# Fitting a minibinder to a Clostridiaceae hemolysin-like protein

The surface covered by this 94-residue helical binder is a patch of strands and loops on a hemolysin-like protein from Clostridiaceae, mixing exposed hydrophobic side chains with charged and polar groups. All structures and outcomes here are computed predictions, and none has been measured.

Target sequence: MNNNCEVNCENTEENKSNRAYRQWVKFHIEAVNEGLKIRNASLKWGKFHDPNNKDIPISPEDISKINIEKHDTAIIASSGKENTASGTEGVFYICDENEDKIAAIYWDCPWSGSNKLTIDKYNTKFAIEQSPTMISSSGAIGDVNLKVSKIWA

Starting binder: QDPNEMVRLSRQELRRHLQRFLRREGVQVTAADFDFMVRVAYELPQEEGGPINQEQLRLLFIYITSEYQQEYQRSGGSGSNFPQQMLRRRRRQQ

The predicted pose of the binder on its target:
């Protein structure tokens, strides 16, 4: 291909779509030693999507039905919407097998301003090991690994 | 050491283990917050039926340290309400 296509494409919908998808997060949630349930997911901005295809949206309702078997990992992915300058901001709850809340996971990956990630724990029964410990302040939040372990027998 | 071996630690031994953990993780805390962390690390296993194994101890330290880091970030790094938040979580759980 030649460079003239790049010049002619600089204002296309595809280029604008790529900018909208620059704000994203993927949570890799591992149920280390006990099953977990994802509940009450919601979004202020952006969309959830298929972890392998950002063009395939997943509703907050469907995210809120995820069960993670012991020793398994689930991926919850979110990005800005195509053709918007919105970023992604939302919350979901990690619950135990009895549907009791373990933690609220809140994020804000804005188009402008600083990224935020908050883990608000509801009890002392589970540890959540986050990796990386610090997220980037700008750009995408990126991949966030959450290893969730029941502490007590 | 066998990671499944049950341990009973004195407060002093627990203090040393927690200090080593925080140093390895690069987490700096005030003396008052550290003393409170040690208190929580000592009391929670007893409330949950003591004794714990080495993996449970590691997870407990992760729990306590992550609570401190989240409160530090929530406060914007200018102050800490960490002990009050931990006390509230323990009361809600009861």
């Amino acid at each position: 291909m030649n460079n003239n296509c790049e010049v002619n494409c600089e204002n296309t919908e595809e280029n604008k779509s790529n900018r909208a998808y620059r704000q994203w997060v993927k949570f890799h949630i591992e149920a280390v030693n006990e099953g977990l349930k994802i509940r009450n997911a919601s979004l202020k901005w952006g969309k959830f999507h298929d972890p392998n295809n950002k063009d395939i949206p997943i509703s907050p309702e469907d995210i809120s039905k995820i069960n993670i078997e012991k020793h398994d990992t689930a991926i919850i992915a979110s990005s800005g919407k195509e053709n918007t300058a919105s970023g992604t901001e939302g919350v979901f709850y990690i619950c135990d097998e009895n549907e009791d809340k373990i933690a609220a996971i809140y994020w804000d990956c804005p188009w402008s301003g600083s990224n935020k990630l908050t883990i608000d724990k509801y009890n002392t029964k589970f540890a959540i090991e986050q990796s990386p410990t610090m997220i980037s302040s700008s750009g995408a939040i990126g991949d966030v690994n959450l290893k969730v372990s029941k502490i007590w027998a | 050491q066998d990671p499944n071996e049950m341990v009973r630690l004195s407060r002093q031994e627990l203090r040393r283990h927690l200090q080593r953990f925080l140093r390895r993780e690069g987490v700096q805390v005030t003396a008052a917050d550290f003393d409170f962390m040690v208190r929580v690390a000592y009391e929670l296993p007893q409330e949950e039926g003591g004794p714990i194994n080495q993996e449970q101890l590691r997870l407990l330290f992760i729990y306590i340290t992550s609570e401190y880091q989240q409160e530090y970030q929530r406060s914007g790094g200018s102050g800490s309400n960490f002990p009050q938040q931990m006390l509230r979580r323990r009361r809600r759980q009861q």

Initially, binder helix 3 lies across target Lys121, Ala127, Glu129 and Ile151. Helix 2 meets Lys125 and Trp152, while helix 4 follows the stretch from Asp120 to Lys125. In what follows, residues numbered above 94 belong to the target and the rest to the binder.

Each mutant is built on the working design, initially the starting binder, and replaces it only by ranking higher.

## Mutant 1

Q: What follows from Gln69 to Phe, Gly79 to Ala and Met86 to Phe together?

A: The mutant ranks far lower, with no reliable placement on the target. Gln69 in helix 3 only grazed Thr133, and neither loop residue Gly79 nor Met86 in helix 4 held a lasting contact. Those contacts cannot explain the drop or single out a mutation.

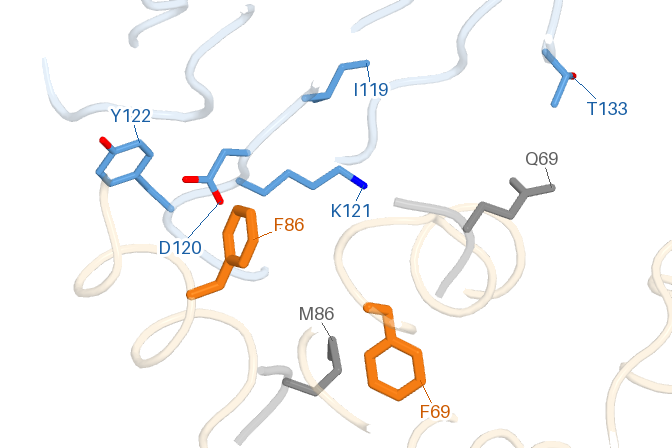
Met86 to Phe and Gln69 to Phe are overlaid on the earlier pose near target Ile119 to Tyr122 and Thr133, with old side chains gray, new ones orange and target residues blue. Only one of the repeated predictions is pictured each time, with dashes for its possible hydrogen bonds; the text goes by what most predictions agree on, which may be fewer bonds.

## Mutant 2

Q: How does Gln56 to Leu fare in helix 3?

A: The modelled interface deteriorates sharply, and its arrangement becomes uncertain. Gln56 hydrogen-bonded to the backbone of Ile151. Leucine's hydrocarbon side chain cannot do that, so this spot may prefer a polar residue.

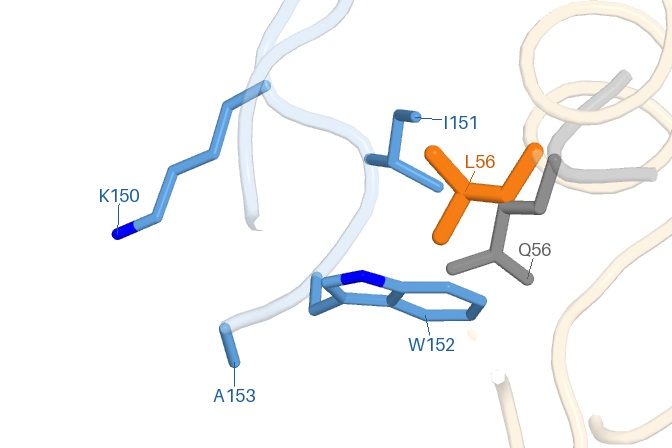
Gln56 to Leu is shown with target Lys150, Ile151, Trp152 and Ala153.

## Mutant 3

Q: What does Pro45 to Thr do in helix 2?

A: It ranks higher and becomes the working design. Proline packed against Trp152, which threonine only brushes. Gln70 gains packing on Thr118 and Arg92 a salt bridge with Asp120, while Leu44 leaves Trp152 and both Gln56 and Tyr63 lose hydrogen bonds to target backbone.

Removing proline may relax the helix and let the binder settle differently. Since the Gln56 bond is dispensable here, its loss alone probably does not explain mutant 2.

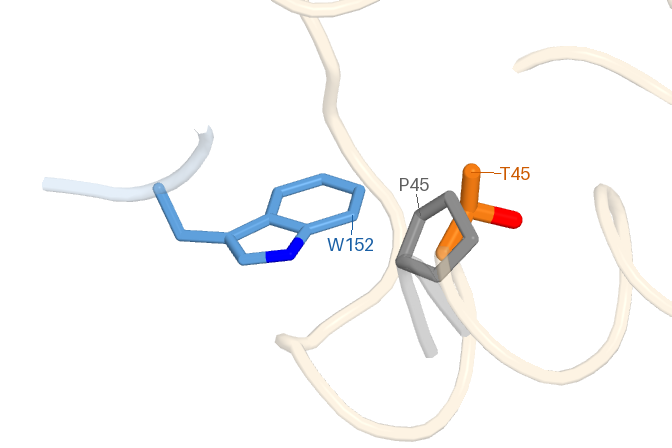
Pro45 to Thr is shown beside target Trp152.

## Mutant 4

Q: Does Glu25 to Lys, a charge reversal in helix 1, matter?

A: The ranking is essentially unchanged, so Glu25 stays. Glutamate had no persistent partner, whereas lysine forms a salt bridge with Glu129. An exposed ion pair may earn little because water already solvates both charges well.

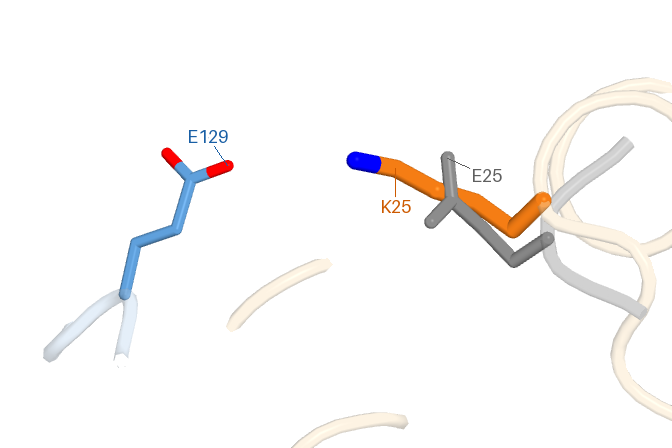
Glu25 to Lys is shown with target Glu129.

## Mutant 5

Q: What happens with Leu59 to Met in helix 3?

A: The modelled interface deteriorates greatly. Leucine rested on Ala127, Ser149 and Ile151, and methionine trades Ala127 for Lys150. Gln56 recovers its backbone bond, but Gln70 leaves Thr118. Branched leucine seems to fit this patch better than a longer, more flexible chain.

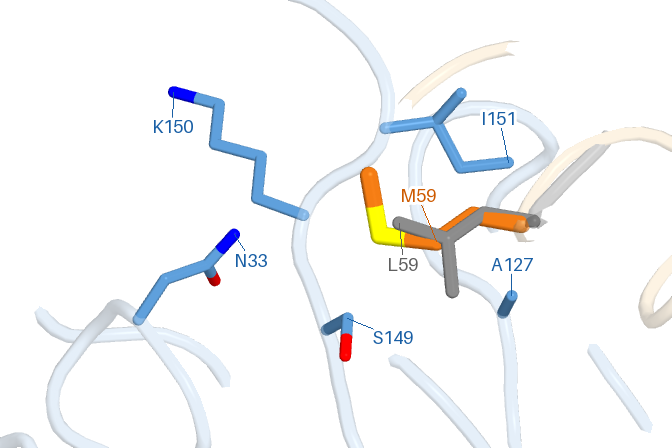
Leu59 to Met is shown with target residues including Ala127, Ser149, Lys150 and Ile151.

## Mutant 6

Q: How do Ala32 to Glu, Tyr63 to Leu and Ser80 to Ala fare together?

A: The modelled interface improves, and all three enter the working design. Positions 32 in helix 2 and 80 in a loop make no lasting target contact before or after. In helix 3, Tyr63 lay against Lys121, Thr124 and Ala127, with a backbone-mediated hydrogen bond to Lys121. Leu63 instead packs on Thr124 and Ile151.

Leu44 gains Thr124 and Gln56 bonds to Ile151 again. Ser66 loses its hydrogen bond to Lys121, and Arg89 gives up its Asp120 salt bridge and sits near the like-charged Lys121. A compact hydrophobe at 63 may fit better, but its effect is not isolated.

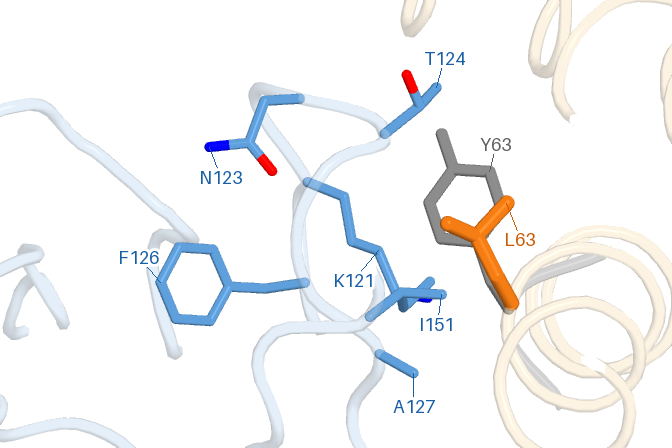
Tyr63 to Leu is shown with target residues including Lys121, Thr124, Ala127 and Ile151.

## Mutant 7

Q: What does Gln69 to Phe do alone?

A: It ranks far lower. The light touch on Thr133 disappears, and the ring finds no partner. Arg89 regains Asp120 but loses hydrogen bonds to the backbone of Asn123 and Phe126. The bulky ring may disturb the binder's seating indirectly.

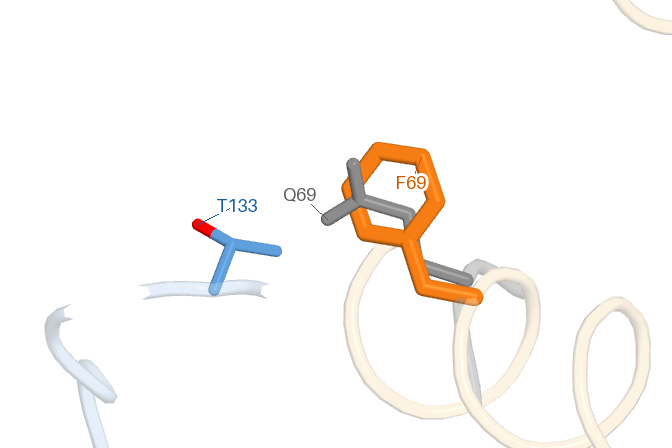
Gln69 to Phe is shown near target Thr133.

## Mutant 8

Q: What about Ser78 to Asn, in the loop before helix 4?

A: The mutant ranks about level, and Ser78 is retained. Neither small polar residue engages the target consistently, which fits the indifferent result.

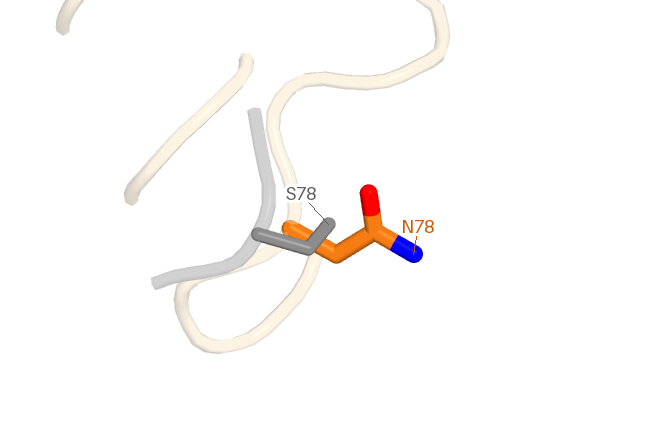
Ser78 to Asn is shown, with no target residue near enough to draw.

## Mutant 9

Q: How does helix 4 respond to Arg88 to Gln, Arg90 to Gln and Arg92 to Lys?

A: The modelled interface deteriorates. Arg88 and Arg92 both formed salt bridges with Asp120, and Arg92 also bonded to Tyr122 and the Lys121 backbone. Neither replacement holds on to the target, although Gln90 packs on Thr124, which Arg90 only skimmed. Losing the charge pairing is a plausible cause.

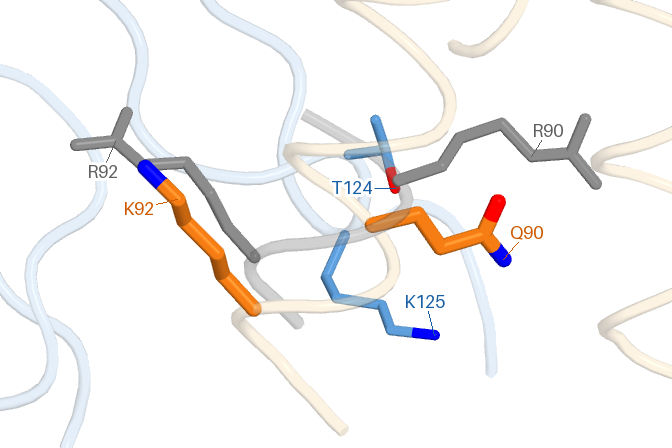
Arg92 to Lys and Arg90 to Gln are shown near target Thr124 and Lys125, with the old binder overlaid on the new pose.

## Mutant 10

Q: What comes of Leu44 to Arg, Leu60 to Asp and Gln70 to Glu?

A: The ranking falls steeply, and no dependable binding arrangement emerges. Leu44 packed on Thr124 and Leu60 on Trp152, while Gln70 lay against Thr118 and Ile119, bonding to the latter's backbone. Each mutation puts a charge where a neutral side chain packed, which is probably costly, though their shares are unknown.

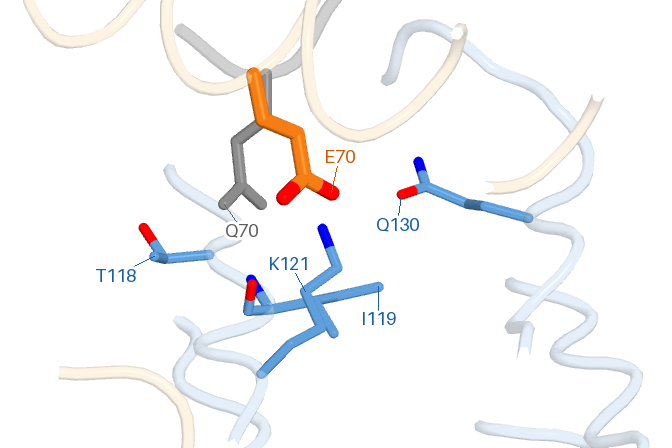
Gln70 to Glu is overlaid on the earlier pose with target Thr118, Ile119, Lys121 and Gln130.

## Mutant 11

Q: Where do Gln19 to Arg, Arg89 to Glu and Gln93 to Met leave the design?

A: It ranks much lower. Position 19 in helix 1 stays out of contact. Glu89 removes the like-charge pairing with Lys121 and still packs there, but cannot donate arginine's hydrogen bonds to the Asn123 and Phe126 backbone. Met93 keeps packing on Asn123 while losing glutamine's bonds to Thr124. These helix 4 bonds may matter more than relieving the repulsion.

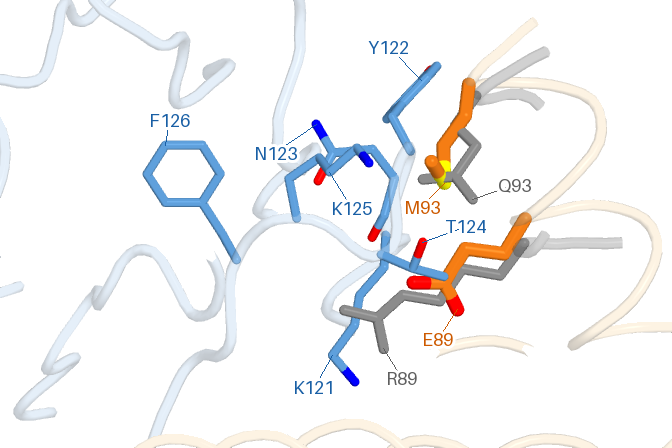
Arg89 to Glu and Gln93 to Met are shown along target Lys121 to Phe126.

## Mutant 12

Q: What is the effect of Arg11 to Glu in helix 1?

A: This mutant ranks lower. Neither residue has a regular target partner, so local contacts offer no explanation. Farther away, Arg89 loses its backbone bonds and Arg92 its hydrogen bond to Tyr122.

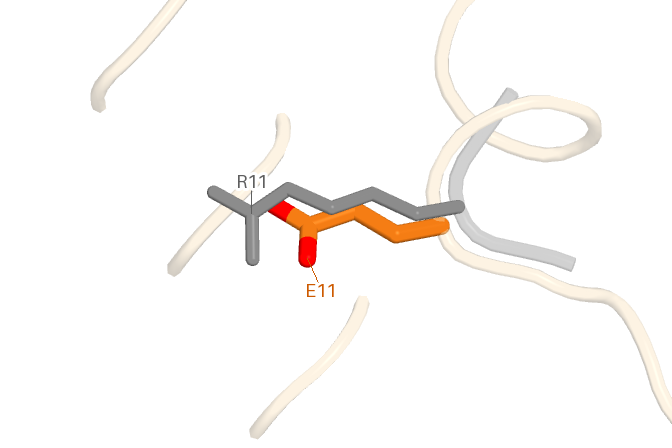
Arg11 to Glu is shown, with no target residue within drawing range.

## Mutant 13

Q: How does Met86 to Phe perform by itself?

A: The modelled interface deteriorates. Phenylalanine packs on Thr124, which methionine hardly reached, but Arg89 loses its backbone bonds and the Glu67 salt bridge to Lys121 breaks. The ring may gain its contact by displacing more useful ones.

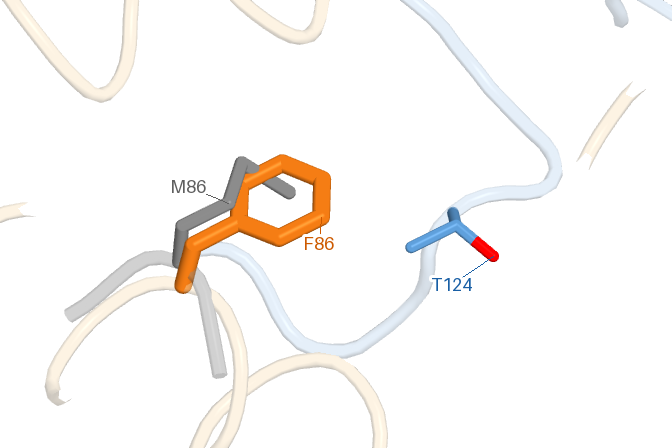
Met86 to Phe is shown against target Thr124.

## Mutant 14

Q: What results from combining Arg11 to Glu, Gln69 to Phe and Gln93 to Met?

A: The combination ranks far lower. Glu11 and Phe69 find no stable partners, and Met93 packs on Asn123 and Lys125 in place of glutamine's bonds to Thr124. Since Phe69 alone causes a large drop, the cost of Met93 remains unclear.

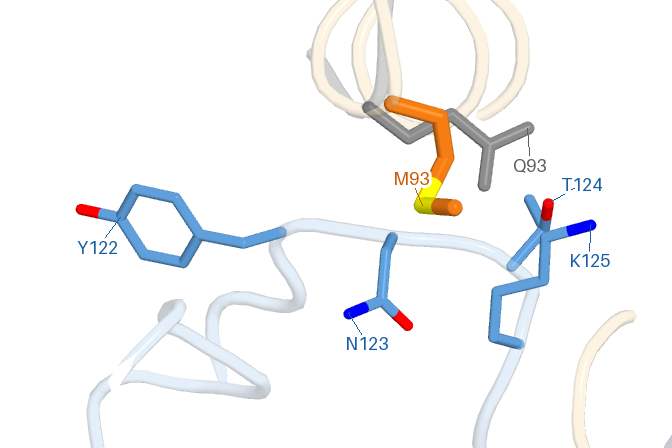
Gln93 to Met is shown with target Tyr122, Asn123, Thr124 and Lys125.

## Mutant 15

Q: What does Glu25 to Lys do in the current working design?

A: Again the ranking hardly moves, and Glu25 remains. This time lysine only grazes Glu129, suggesting that the earlier salt bridge is a marginal contact.

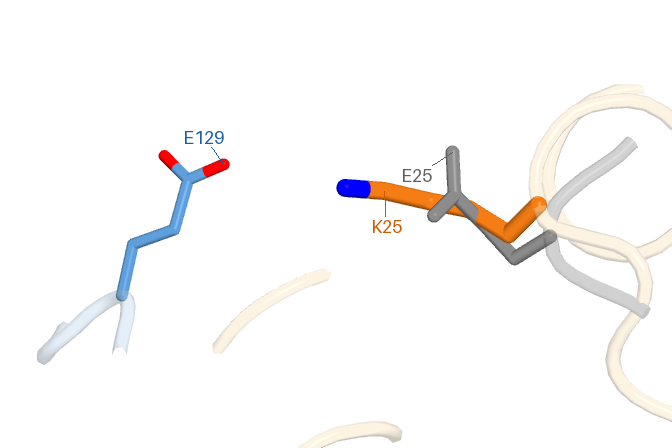
Glu25 to Lys is shown near target Glu129.

## Mutant 16

Q: How does Arg92 to Lys fare alone?

A: It ranks lower. Lysine preserves the Asp120 salt bridge and the packing on Tyr122, but loses the hydrogen bonds to Tyr122 and the Lys121 backbone. Arg89 also shifts its bonding toward Asp120 and Lys121. Charge alone seems insufficient: arginine's broad guanidinium group can reach several acceptors at once.

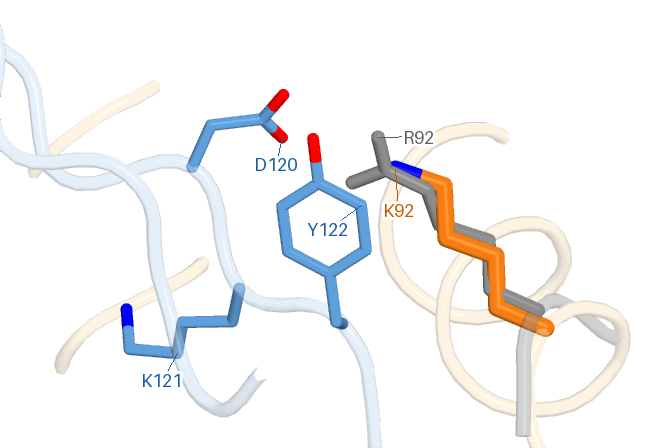
Arg92 to Lys is shown with target Asp120, Lys121 and Tyr122.

## Mutant 17

Q: What happens with Leu63 to Gln, Arg89 to Tyr and Arg92 to Phe?

A: The modelled interface deteriorates severely. Gln63 gains a bond to the Thr124 backbone but leaves Ile151. Tyr89 merely brushes Lys121 and Tyr122, Phe92 loses its hold, and Arg88 separates from Asp120. Aromatic rings appear to be poor substitutes for the arginine network, though lost hydrophobic packing at 63 may contribute.

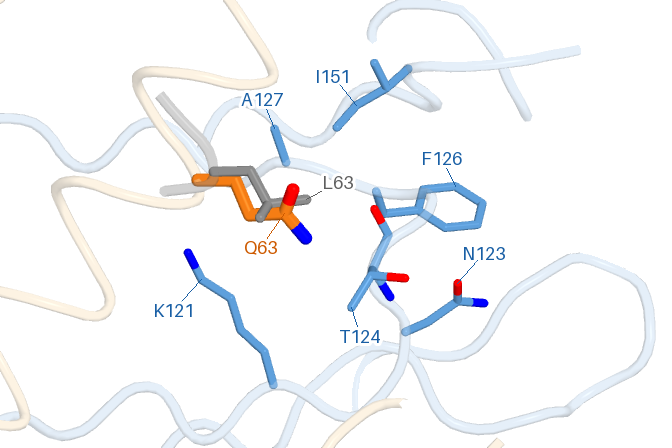
Leu63 to Gln is shown with target residues including Lys121, Thr124, Ala127 and Ile151.

## Mutant 18

Q: How do Glu67 to Gln, Arg90 to Lys and Arg92 to Lys fare together?

A: They rank far lower. Neutral Gln67 in helix 3 cannot keep the salt bridge to Lys121, and Lys90 loses arginine's faint touch on Thr124. Lys92 retains only packing on Tyr122, and Arg88 also releases Asp120. The drop exceeds that of Lys92 alone, plausibly because ion pairs to both Asp120 and Lys121 are lost.

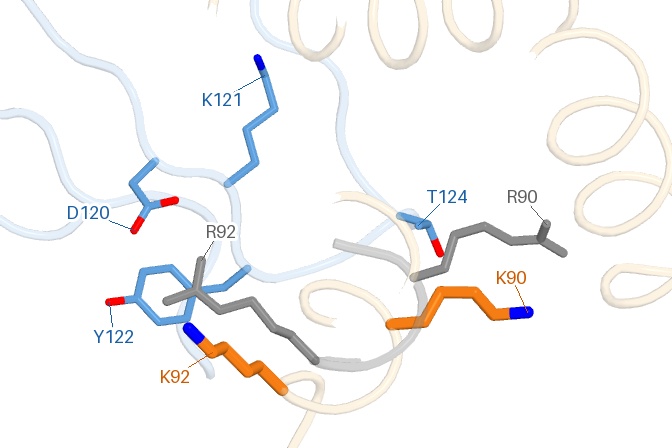
Arg92 to Lys and Arg90 to Lys are shown with target Asp120, Lys121, Tyr122 and Thr124.

## The final design

The best design is mutant 6, which carries Ala32 to Glu, Pro45 to Thr, Tyr63 to Leu and Ser80 to Ala. It ranks far higher than the start, and its interface is predicted with confidence.

Final binder: QDPNEMVRLSRQELRRHLQRFLRREGVQVTAEDFDFMVRVAYELTQEEGGPINQEQLRLLFILITSEYQQEYQRSGGSGANFPQQMLRRRRRQQ

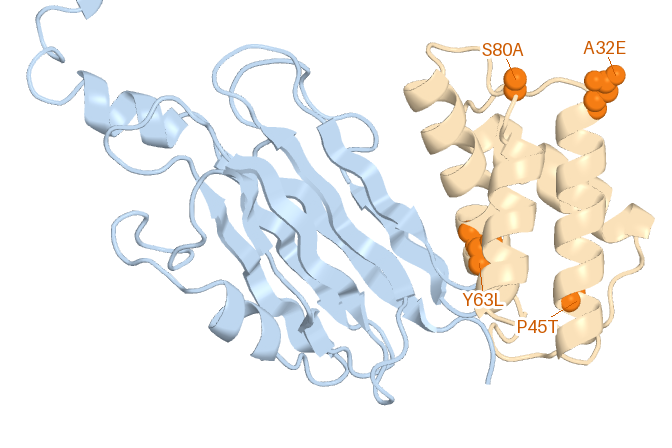
The final complex shows the target in pale blue and the binder in pale orange, with side chains that differ from the start as orange spheres.

## What this target wants

The predictions favor compact hydrophobic packing beside a polar network. Binder Leu59 covers target Ala127, Ser149 and Ile151, while Leu63 meets Thr124 and Ile151. Leu44 rests on Thr124, and Ile52 and Leu60 on Trp152. Threonine is preferred to proline at 45.

Around this core, the favored design pairs Glu48 with target Lys125, Arg58 with Glu129, Glu67 with Lys121, and Arg88 and Arg92 with Asp120. Gln56, Gln70, Arg89, Arg92 and Gln93 supply hydrogen bonds to target backbone. Single mutations support Gln56, Leu59 and Arg92 directly, whereas the other contact roles rest on the modelled structure or on combined mutations.

The predictions disfavor leucine at 56, methionine at 59, lysine at 92, phenylalanine at 69 or 86, and glutamate at 11, despite that position's lack of contacts. Less certainly, they argue against adding charges where neutral side chains pack and against stripping helix 4 of its hydrogen-bond donors.